Researcher: The target is a pseudouridine synthase from Muribacter muris, possibly just one domain of it. The site is a set of strands and their neighbouring loops, and the binder is a 69-residue minibinder.

Target sequence: MKKSLVALAFLSASVFASSEPQVSQTIPQNAPVLRFGVVDTSNKIAQEVGLTYSIANKHHELCWTAFNLPFQMQNKVVEVFISPKAAQFTSAGATVAYSKDKKTHTITTMMPNRQETVGKCWRFDKNDPLGKYKVDIRVDDIIFPTQTFELVK

Starting binder: RIIDSFSEDDYRFIFYFIKNDGGWKIFIILRVRDKNGESSFYPVPNKNLRKKLDKEERELLRKRLEEVR

This is the structural model for those sequences.
């Protein structure tokens, strides 16, 4: 009538745990991923060049791309920049809020979702404070790890 | 600071190499910048976007894909 061997079938789960390395050791293929950094746009094929943005280099752009997002028409994107000194951030179509000391800017944008992907580039110039910045990026309810870059001459 | 309006050189391809549980993957983004300096990101190969690649760009794409495989 009823089998009590159900617990033995669960001991096979420990055997599956030994086979688990092939499946669960790496990031799932469809997990959200963020790429963040400075790109050099001097050539048509731009290259990631690390986390140091030189304002003297007219081909530097600070870019990020979020991959493997859920399918949607748009995403609510929130960027939080923490600057080394009082700063100013503006972006067309964005809502910008800032702290009293102007060192924290929250930039909110509704961005098109294209094939599960959203991304943005920023340019900086001589009016922007030099030093290390922290950047937090959220796409809808997906919060990515804090990023850092440095703005230099 | 902000994306300033800028030159007529409106597009670049950005190659991202990302490792996941299926191995290495290449994501190629066409970044297009409008007259106001705002960027738009288009994943490649989107069939509508691949028609905008010239011969040199297509060869660079093929070369980068071979380097990862």
């Amino acid at each position: 009538m009823k089998k009590s061997l159900v617990a033995l079938a669960f001991l096979s789960a420990s055997v599956f745990a030994s086979s688990e390395p092939q499946v669960s050791q790496t990031i799932p293929q469809n997990a959200p991923v963020l790429r963040f950094g400075v790109v050099d746009t001097s050539n048509k094929i731009a290259q990631e060049v690390g986390l140091t943005y030189s304002i003297a280099n007219k081909h530097h752009e600070l870019c990020w791309t979020a991959f493997n997002l859920p399918f949607q028409m748009q995403n609510k994107v929130v960027e939080v920049f923490i600057s080394p000194k009082a700063a100013q951030f503006t972006s067309a179509g964005a809502t910008v809020a800032y702290s009293k000391d102007k060192k924290t800017h929250t930039i909110t944008t509704m961005m098109p979702n294209r094939q599960e992907t959203v991304g943005k580039c920023w340019r900086f110039d001589k009016n922007d404070p030099l030093g290390k910045y922290k950047v937090d990026i959220r796409v809808d309810d997906i919060i990515f790890p804090t990023q850092t870059f440095e703005l230099v001459k | 600071r902000i994306i300033d309006s800028f030159s007529e050189d409106d597009y670049r391809f950005i190659f991202y190499f990302i490792k996941n549980d299926g191995g290495w993957k290449i994501f190629i983004i066409l970044r297009v910048r409008d007259k106001n300096g705002e960027s738009s990101f288009y994943p490649v190969p989107n069939k509508n976007l691949r028609k905008k690649l010239d011969k040199e760009e297509r060869e660079l794409l093929r070369k980068r894909l071979e380097e990862v495989r």

Modeller: All structures and outcomes here are computed predictions, not experimental measurements. Each trial mutates the binder and is compared with the incumbent, the best design so far.

Researcher: Trial 1 makes F6I, R33→F and F41→M. Loop residue 6 has no steady contact. R33, on strand 2, salt-bridges target E61; F41, on strand 3, lies against target T65 and G119 to C121. What happens?

Modeller: A predicted loss. The pose shifts, F33 loses the salt bridge, and M41 keeps only target G119 and K120. Losing either the charge or the broad ring could be responsible.

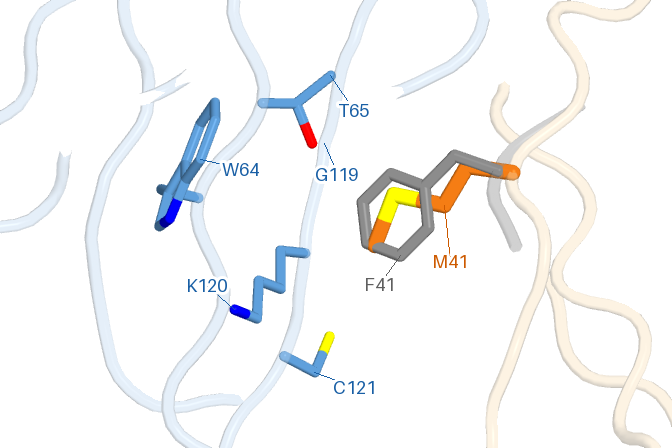
F41→M near target T65, G119, K120 and C121, with old side chains gray, new ones orange and target residues blue. Here and below, any dashes link polar atoms that lie close in one sampled model; the discussion ignores those that don't recur across predictions.

Researcher: Trial 2 combines R12→M, N20→D, S39→E and F41→N. On strand 1, R12 hydrogen-bonds to the backbone of target T41 and N43, and N20 grazes target T26, I27 and Q29. S39 bonds to target C121's backbone.

Modeller: This is expected to be a much weaker binder. M12 loses both bonds, N41 reaches only target G119, and E39 sits near target E61. Lost packing and repulsion between acids probably add up.

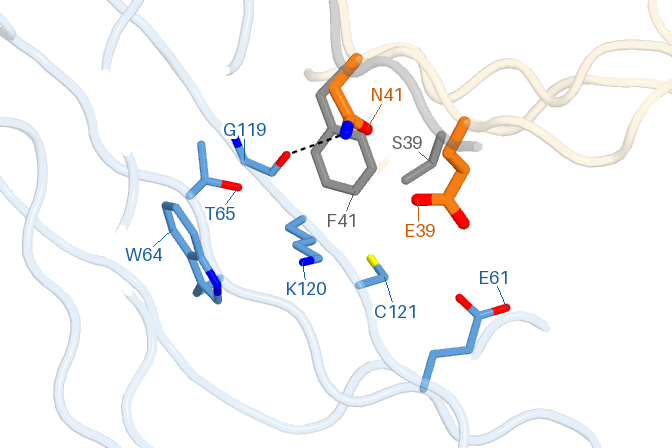
F41→N and S39→E near target E61, T65, G119 and C121.

Researcher: Trial 3 tries R1→E, F17→K and N20→K. R1 has no steady contact, and F17 bonds to target R35 through its backbone.

Modeller: A predicted gain, making this the incumbent. K17 keeps the backbone bond. In a shifted pose, K20 meets target N30 and salt-bridges target E116, while binder D21 bonds to N30. The new charge pair plausibly helps, though it isn't tested alone.

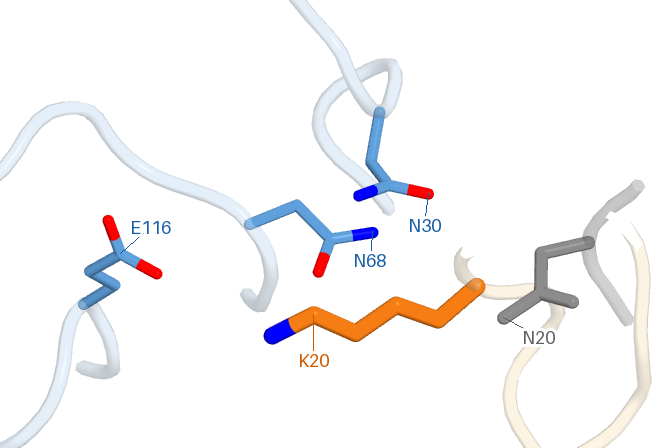
N20→K near target N30, N68 and E116, with the old binder laid onto the new pose.

Researcher: What of trial 4, Y16→I, R31→Q and R64→L? Y16 rests on target R35, T65 and F67, bonding to T65. R31, on strand 2, salt-bridges target E61. R64, on helix 2, touches target I45 and Q47.

Modeller: It is expected to be a weaker binder. I16 still packs, without the hydrogen bond; L64 loses target I45; neutral Q31 loses its salt bridge. Binder R12 takes up target E61 but drops its bonds to target T41 and N43, perhaps a poor exchange.

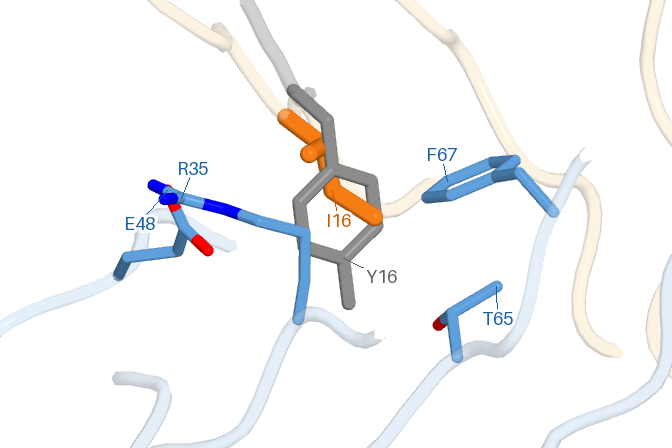
Y16→I near target R35, E48, T65 and F67, with the old binder laid onto the new pose.

Researcher: Trial 5 brings F41→P, L61→A and E67→R. F41 has its packing plus a backbone bond to target R114. On helix 2, L61 touches target I45 and E67 brushes target Q47.

Modeller: A large predicted loss, with no reliable placement of the binder, so new contacts are unknown. Proline lacks both the aromatic ring and a backbone NH, and may disrupt strand 3.

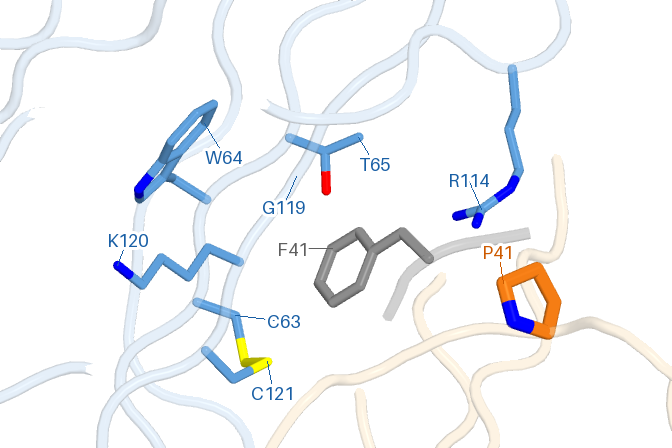
F41→P near target T65, R114 and G119 to C121, with the variant laid onto the earlier pose.

Researcher: Trial 6 is R12→L, I18→F and S39→H. R12 and S39 bond to the target's backbone, and I18 sits against target V33, R35 and F67.

Modeller: The result is a predicted loss. L12 packs without bonding, F18 misses target F67, H39 has no steady contact, and binder K20 loses its salt bridge. The bulkier residues may fit poorly.

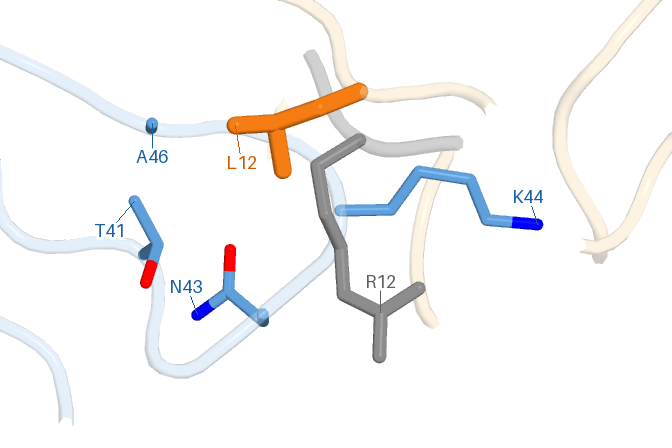
R12→L near target T41, N43, K44 and A46.

Researcher: In trial 7 come F13→T, K17→L, R31→V and L60→F. F13 touches target K44 and pairs backbones with K44 and A46. K17 bonds to target R35, R31 pairs with target E61, and L60 touches target I45.

Modeller: Expect a weaker binder. Backbone bonds at 13 and 17 survive, and F60 still meets target I45. But T13 stops packing, and binder positions 31 and 20 lose their salt bridges, which may explain it.

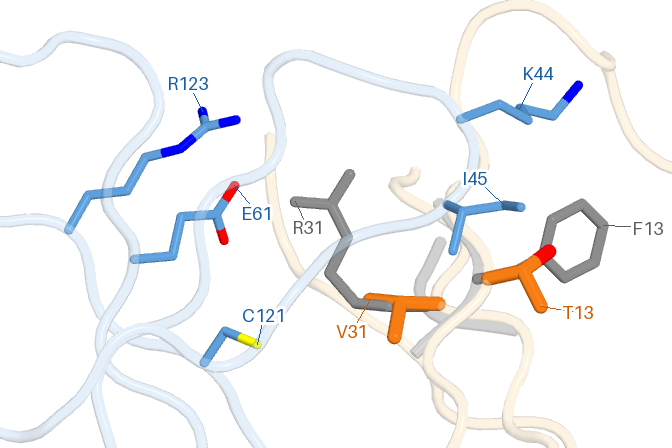
F13→T and R31→V near target K44, I45, E61 and C121.

Researcher: Trial 8 has Y11→Q, R31→Y, E38→Y and F41→Q. Y11 bonds to target K44, and E38, on strand 3, to target S91 and A92. R31 and F41 hold their usual partners.

Modeller: This comes out as a predicted loss. Y31 hydrogen-bonds to target E61 and Q41 to target T65, but Q11 and Y38 hardly make contact. The new bonds seemingly don't repay the lost salt bridge, loop bonds and ring packing.

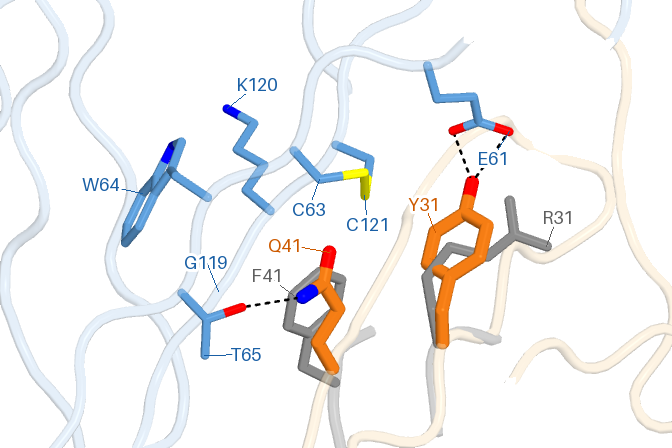
F41→Q and R31→Y near target E61, T65, G119, K120 and C121.

Researcher: And trial 9, with F13→L, Y16→F, F27→L and F41→L? F27, on strand 2, touches target F67. F13 meets target K44, while Y16 and F41 share target T65.

Modeller: The variant is expected to be a weaker binder. L13 keeps its backbone pairing and L27 keeps target F67, but neither F16 nor L41 reaches target T65, and L41 also misses target C121. Greasiness alone may not replace a ring's reach at 41.

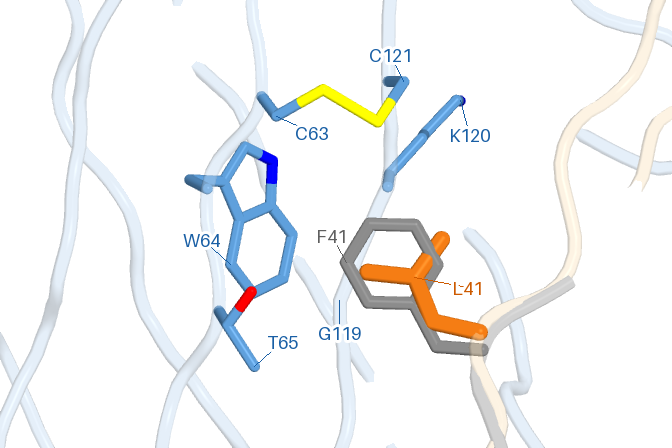
F41→L near target T65, G119, K120 and C121.

Researcher: Trial 10 makes F13→V, K17→Q, K20→S and Y42→W. F13 and K17 make backbone bonds, K20 pairs with target E116, and Y42, on strand 3, bonds to target R114.

Modeller: A loss is predicted. The backbone bonds hold, but S20 gives up the salt bridge, W42 packs without bonding, and binder D21 releases target N30. Those missing polar links are the likely cost.

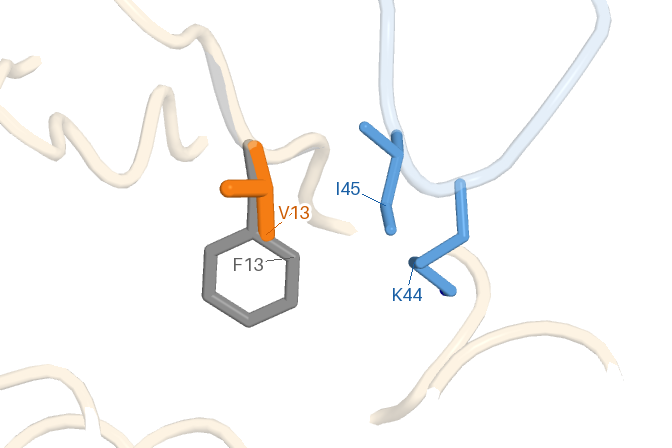
F13→V beside target K44 and I45.

Researcher: Trial 11 introduces R12→Y, Y42→L and P43→E. R12 bonds to target T41 and N43, Y42 holds target R114, and P43 lies along target R114, Q115 and T117.

Modeller: It is expected to be a weaker binder. Y12 bonds to target E61 instead, while L42 and E43 make no steady contact. Letting go of the target's R114 loop probably matters.

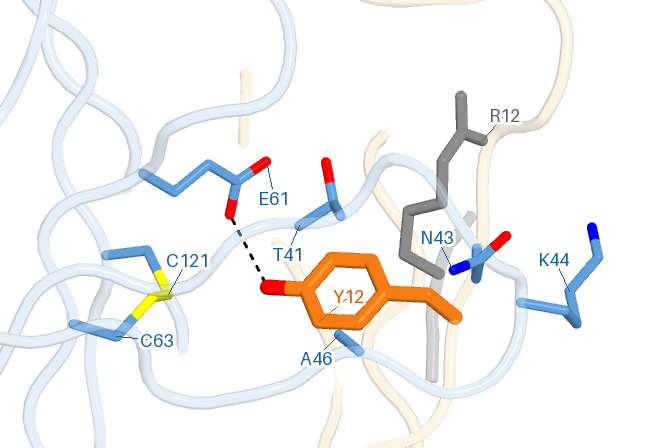
R12→Y near target T41, N43, A46 and E61.

Researcher: Trial 12 tests F15→V, Y16→F and E57→D. F15 touches target I45, Y16 bonds to target T65, and E57, on helix 2, salt-bridges target K44.

Modeller: This is expected to be a stronger binder and becomes the incumbent. F16 covers target R35, E48, T65 and F67, so the hydroxyl seems dispensable here, although the same mutation was part of trial 9's loss. V15 and D57 make only glancing contact, and binder K19 gains a backbone bond to target N68. The contacts don't clearly explain the gain.

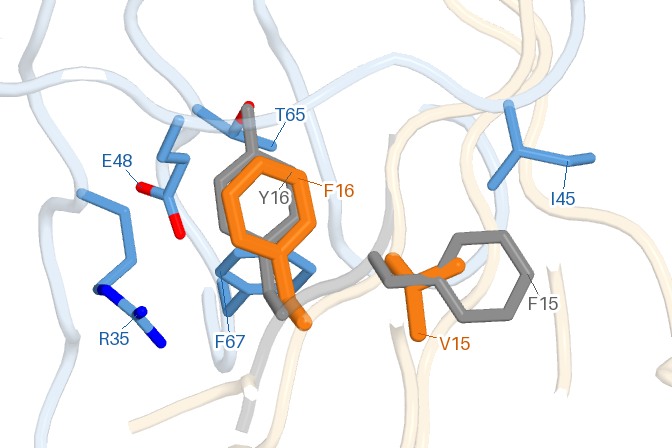
Y16→F and F15→V near target R35, I45, E48, T65 and F67.

Researcher: Trial 13 is F13→Y, E38→F and R64→Q. F13 lies against target K44 and I45, E38 bonds to target S91 and A92, and R64 touches target I45 and Q47.

Modeller: Here there is a predicted loss. Y13 keeps the old contacts, but Q64 stops packing and F38 only skims target A92. A phenyl ring cannot replace the acid's hydrogen bonds, a plausible cause.

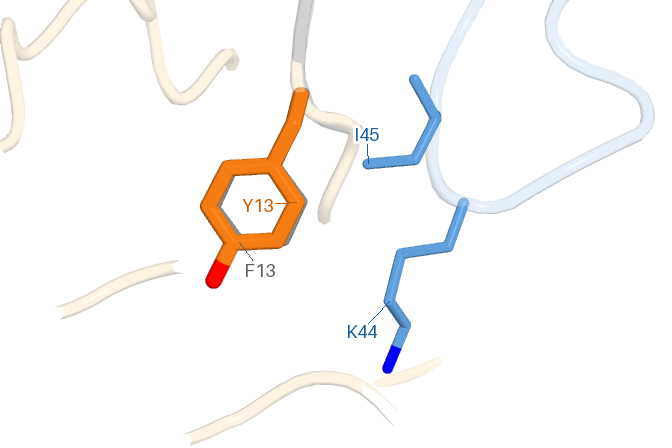
F13→Y beside target K44 and I45.

Researcher: How about trial 14: Y11→Q, W24→D, F27→M and V68→L? Y11 touches target K44 and F27 target F67. W24 and V68 have no steady contact.

Modeller: A predicted gain, and it takes over as incumbent. M27 keeps target F67. Q11 scarcely reaches target K44, which now salt-bridges binder E8. That pairing may help, but Y11→Q also featured in trial 8's loss, and no single mutation can be credited.

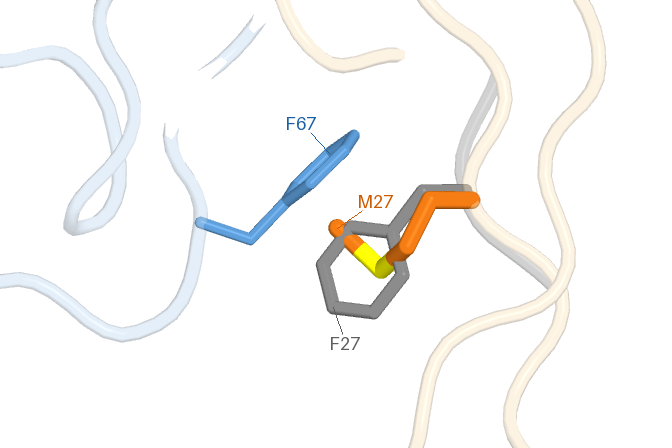
F27→M beside target F67.

Researcher: Trial 15 applies R12→F, D21→N and K52→Y. R12 bonds to target T41, loop residue D21 to target N30, and K52, on helix 1, has no steady contact.

Modeller: We should expect a weaker binder. N21 keeps its bonds and Y52 grazes target K44. F12 packs on target T41 and A46 without bonding, and binder E8's salt bridge goes. Both polar losses could contribute.

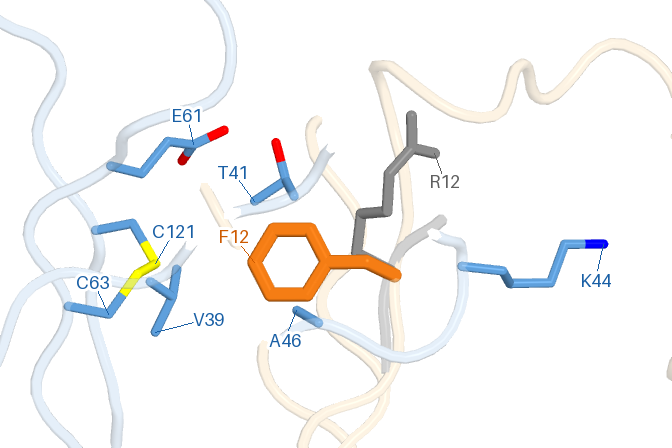
R12→F near target T41, K44 and A46.

Researcher: Trial 16 groups E38→F, S40→I and L61→F. E38 bonds to target S91 and A92, S40 brushes target R114, and L61 touches target I45.

Modeller: The outcome is a predicted loss. I40 and F61 keep similar contacts, whereas F38 again forfeits the hydrogen bonds. That suggests this target loop prefers a polar partner.

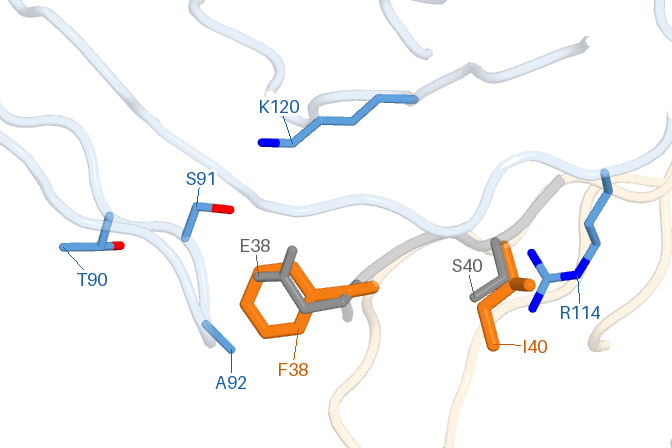
E38→F and S40→I near target S91, A92 and R114.

Researcher: Trial 17 makes F13→Y, I14→Y, Y42→Q and L60→H. F13 touches target K44 and I45, I14 target V39, and L60 target N43 and I45. Y42 bonds to target R114.

Modeller: It is expected to be a weaker binder. Y13 and H60 keep their partners. Y14 leaves target V39 for A46, C63, C121 and a bond to E61. Q42 loses its hydrogen bond and binder E8 its salt bridge, perhaps outweighing the new contacts.

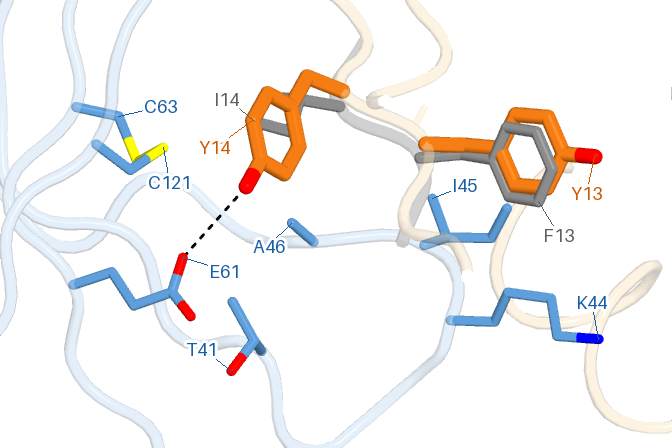
F13→Y and I14→Y near target K44, I45, A46, E61, C63 and C121.

Researcher: Which design comes out best?

Modeller: That of trial 14, which also carries the mutations of trials 3 and 12. It has a confidently modelled interface and is expected to be a much stronger binder than the start.

Final binder: EIIDSFSEDDQRFIVFKIKKDGGDKIMIILRVRDKNGESSFYPVPNKNLRKKLDKEDRELLRKRLEELR

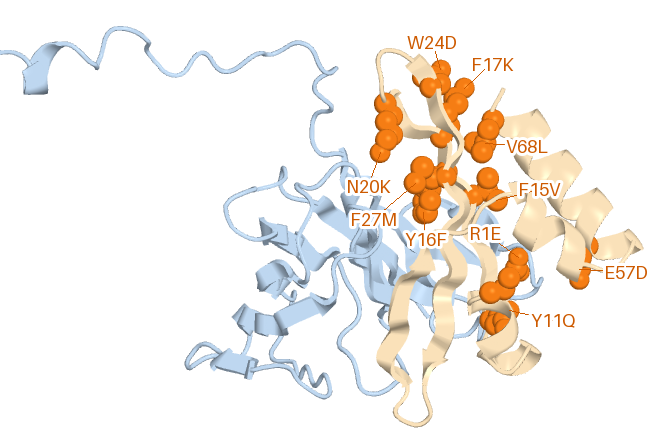
The final complex, with the target pale blue, the binder pale orange and side chains that differ from the start as orange spheres.

Researcher: So what does this target want?

Modeller: Mutations came in groups, so these are inferences. The predictions favor backbone pairing from binder position 13 to target K44 and A46, and from 17 to target R35. They favor phenylalanine at binder 41, across target T65 and G119 to C121, and a ring at 16. Nonpolar side chains at binder 18, 27 and 29 cover target F67, and those at 13, 60 and 61 cover target I45.

Around that packing, they favor arginines at binder 31 and 33 for target E61, lysine at 20 for target E116, and glutamate at 8 for target K44. Hydrogen bonds come from binder R12, D21, E38, S39 and Y42, with P43 resting on the target's R114 loop. The predictions argue against replacing F41, especially with proline, putting an acid at 39 beside target E61, or trading the polar side chains at 12, 31 and 38 for greasy ones.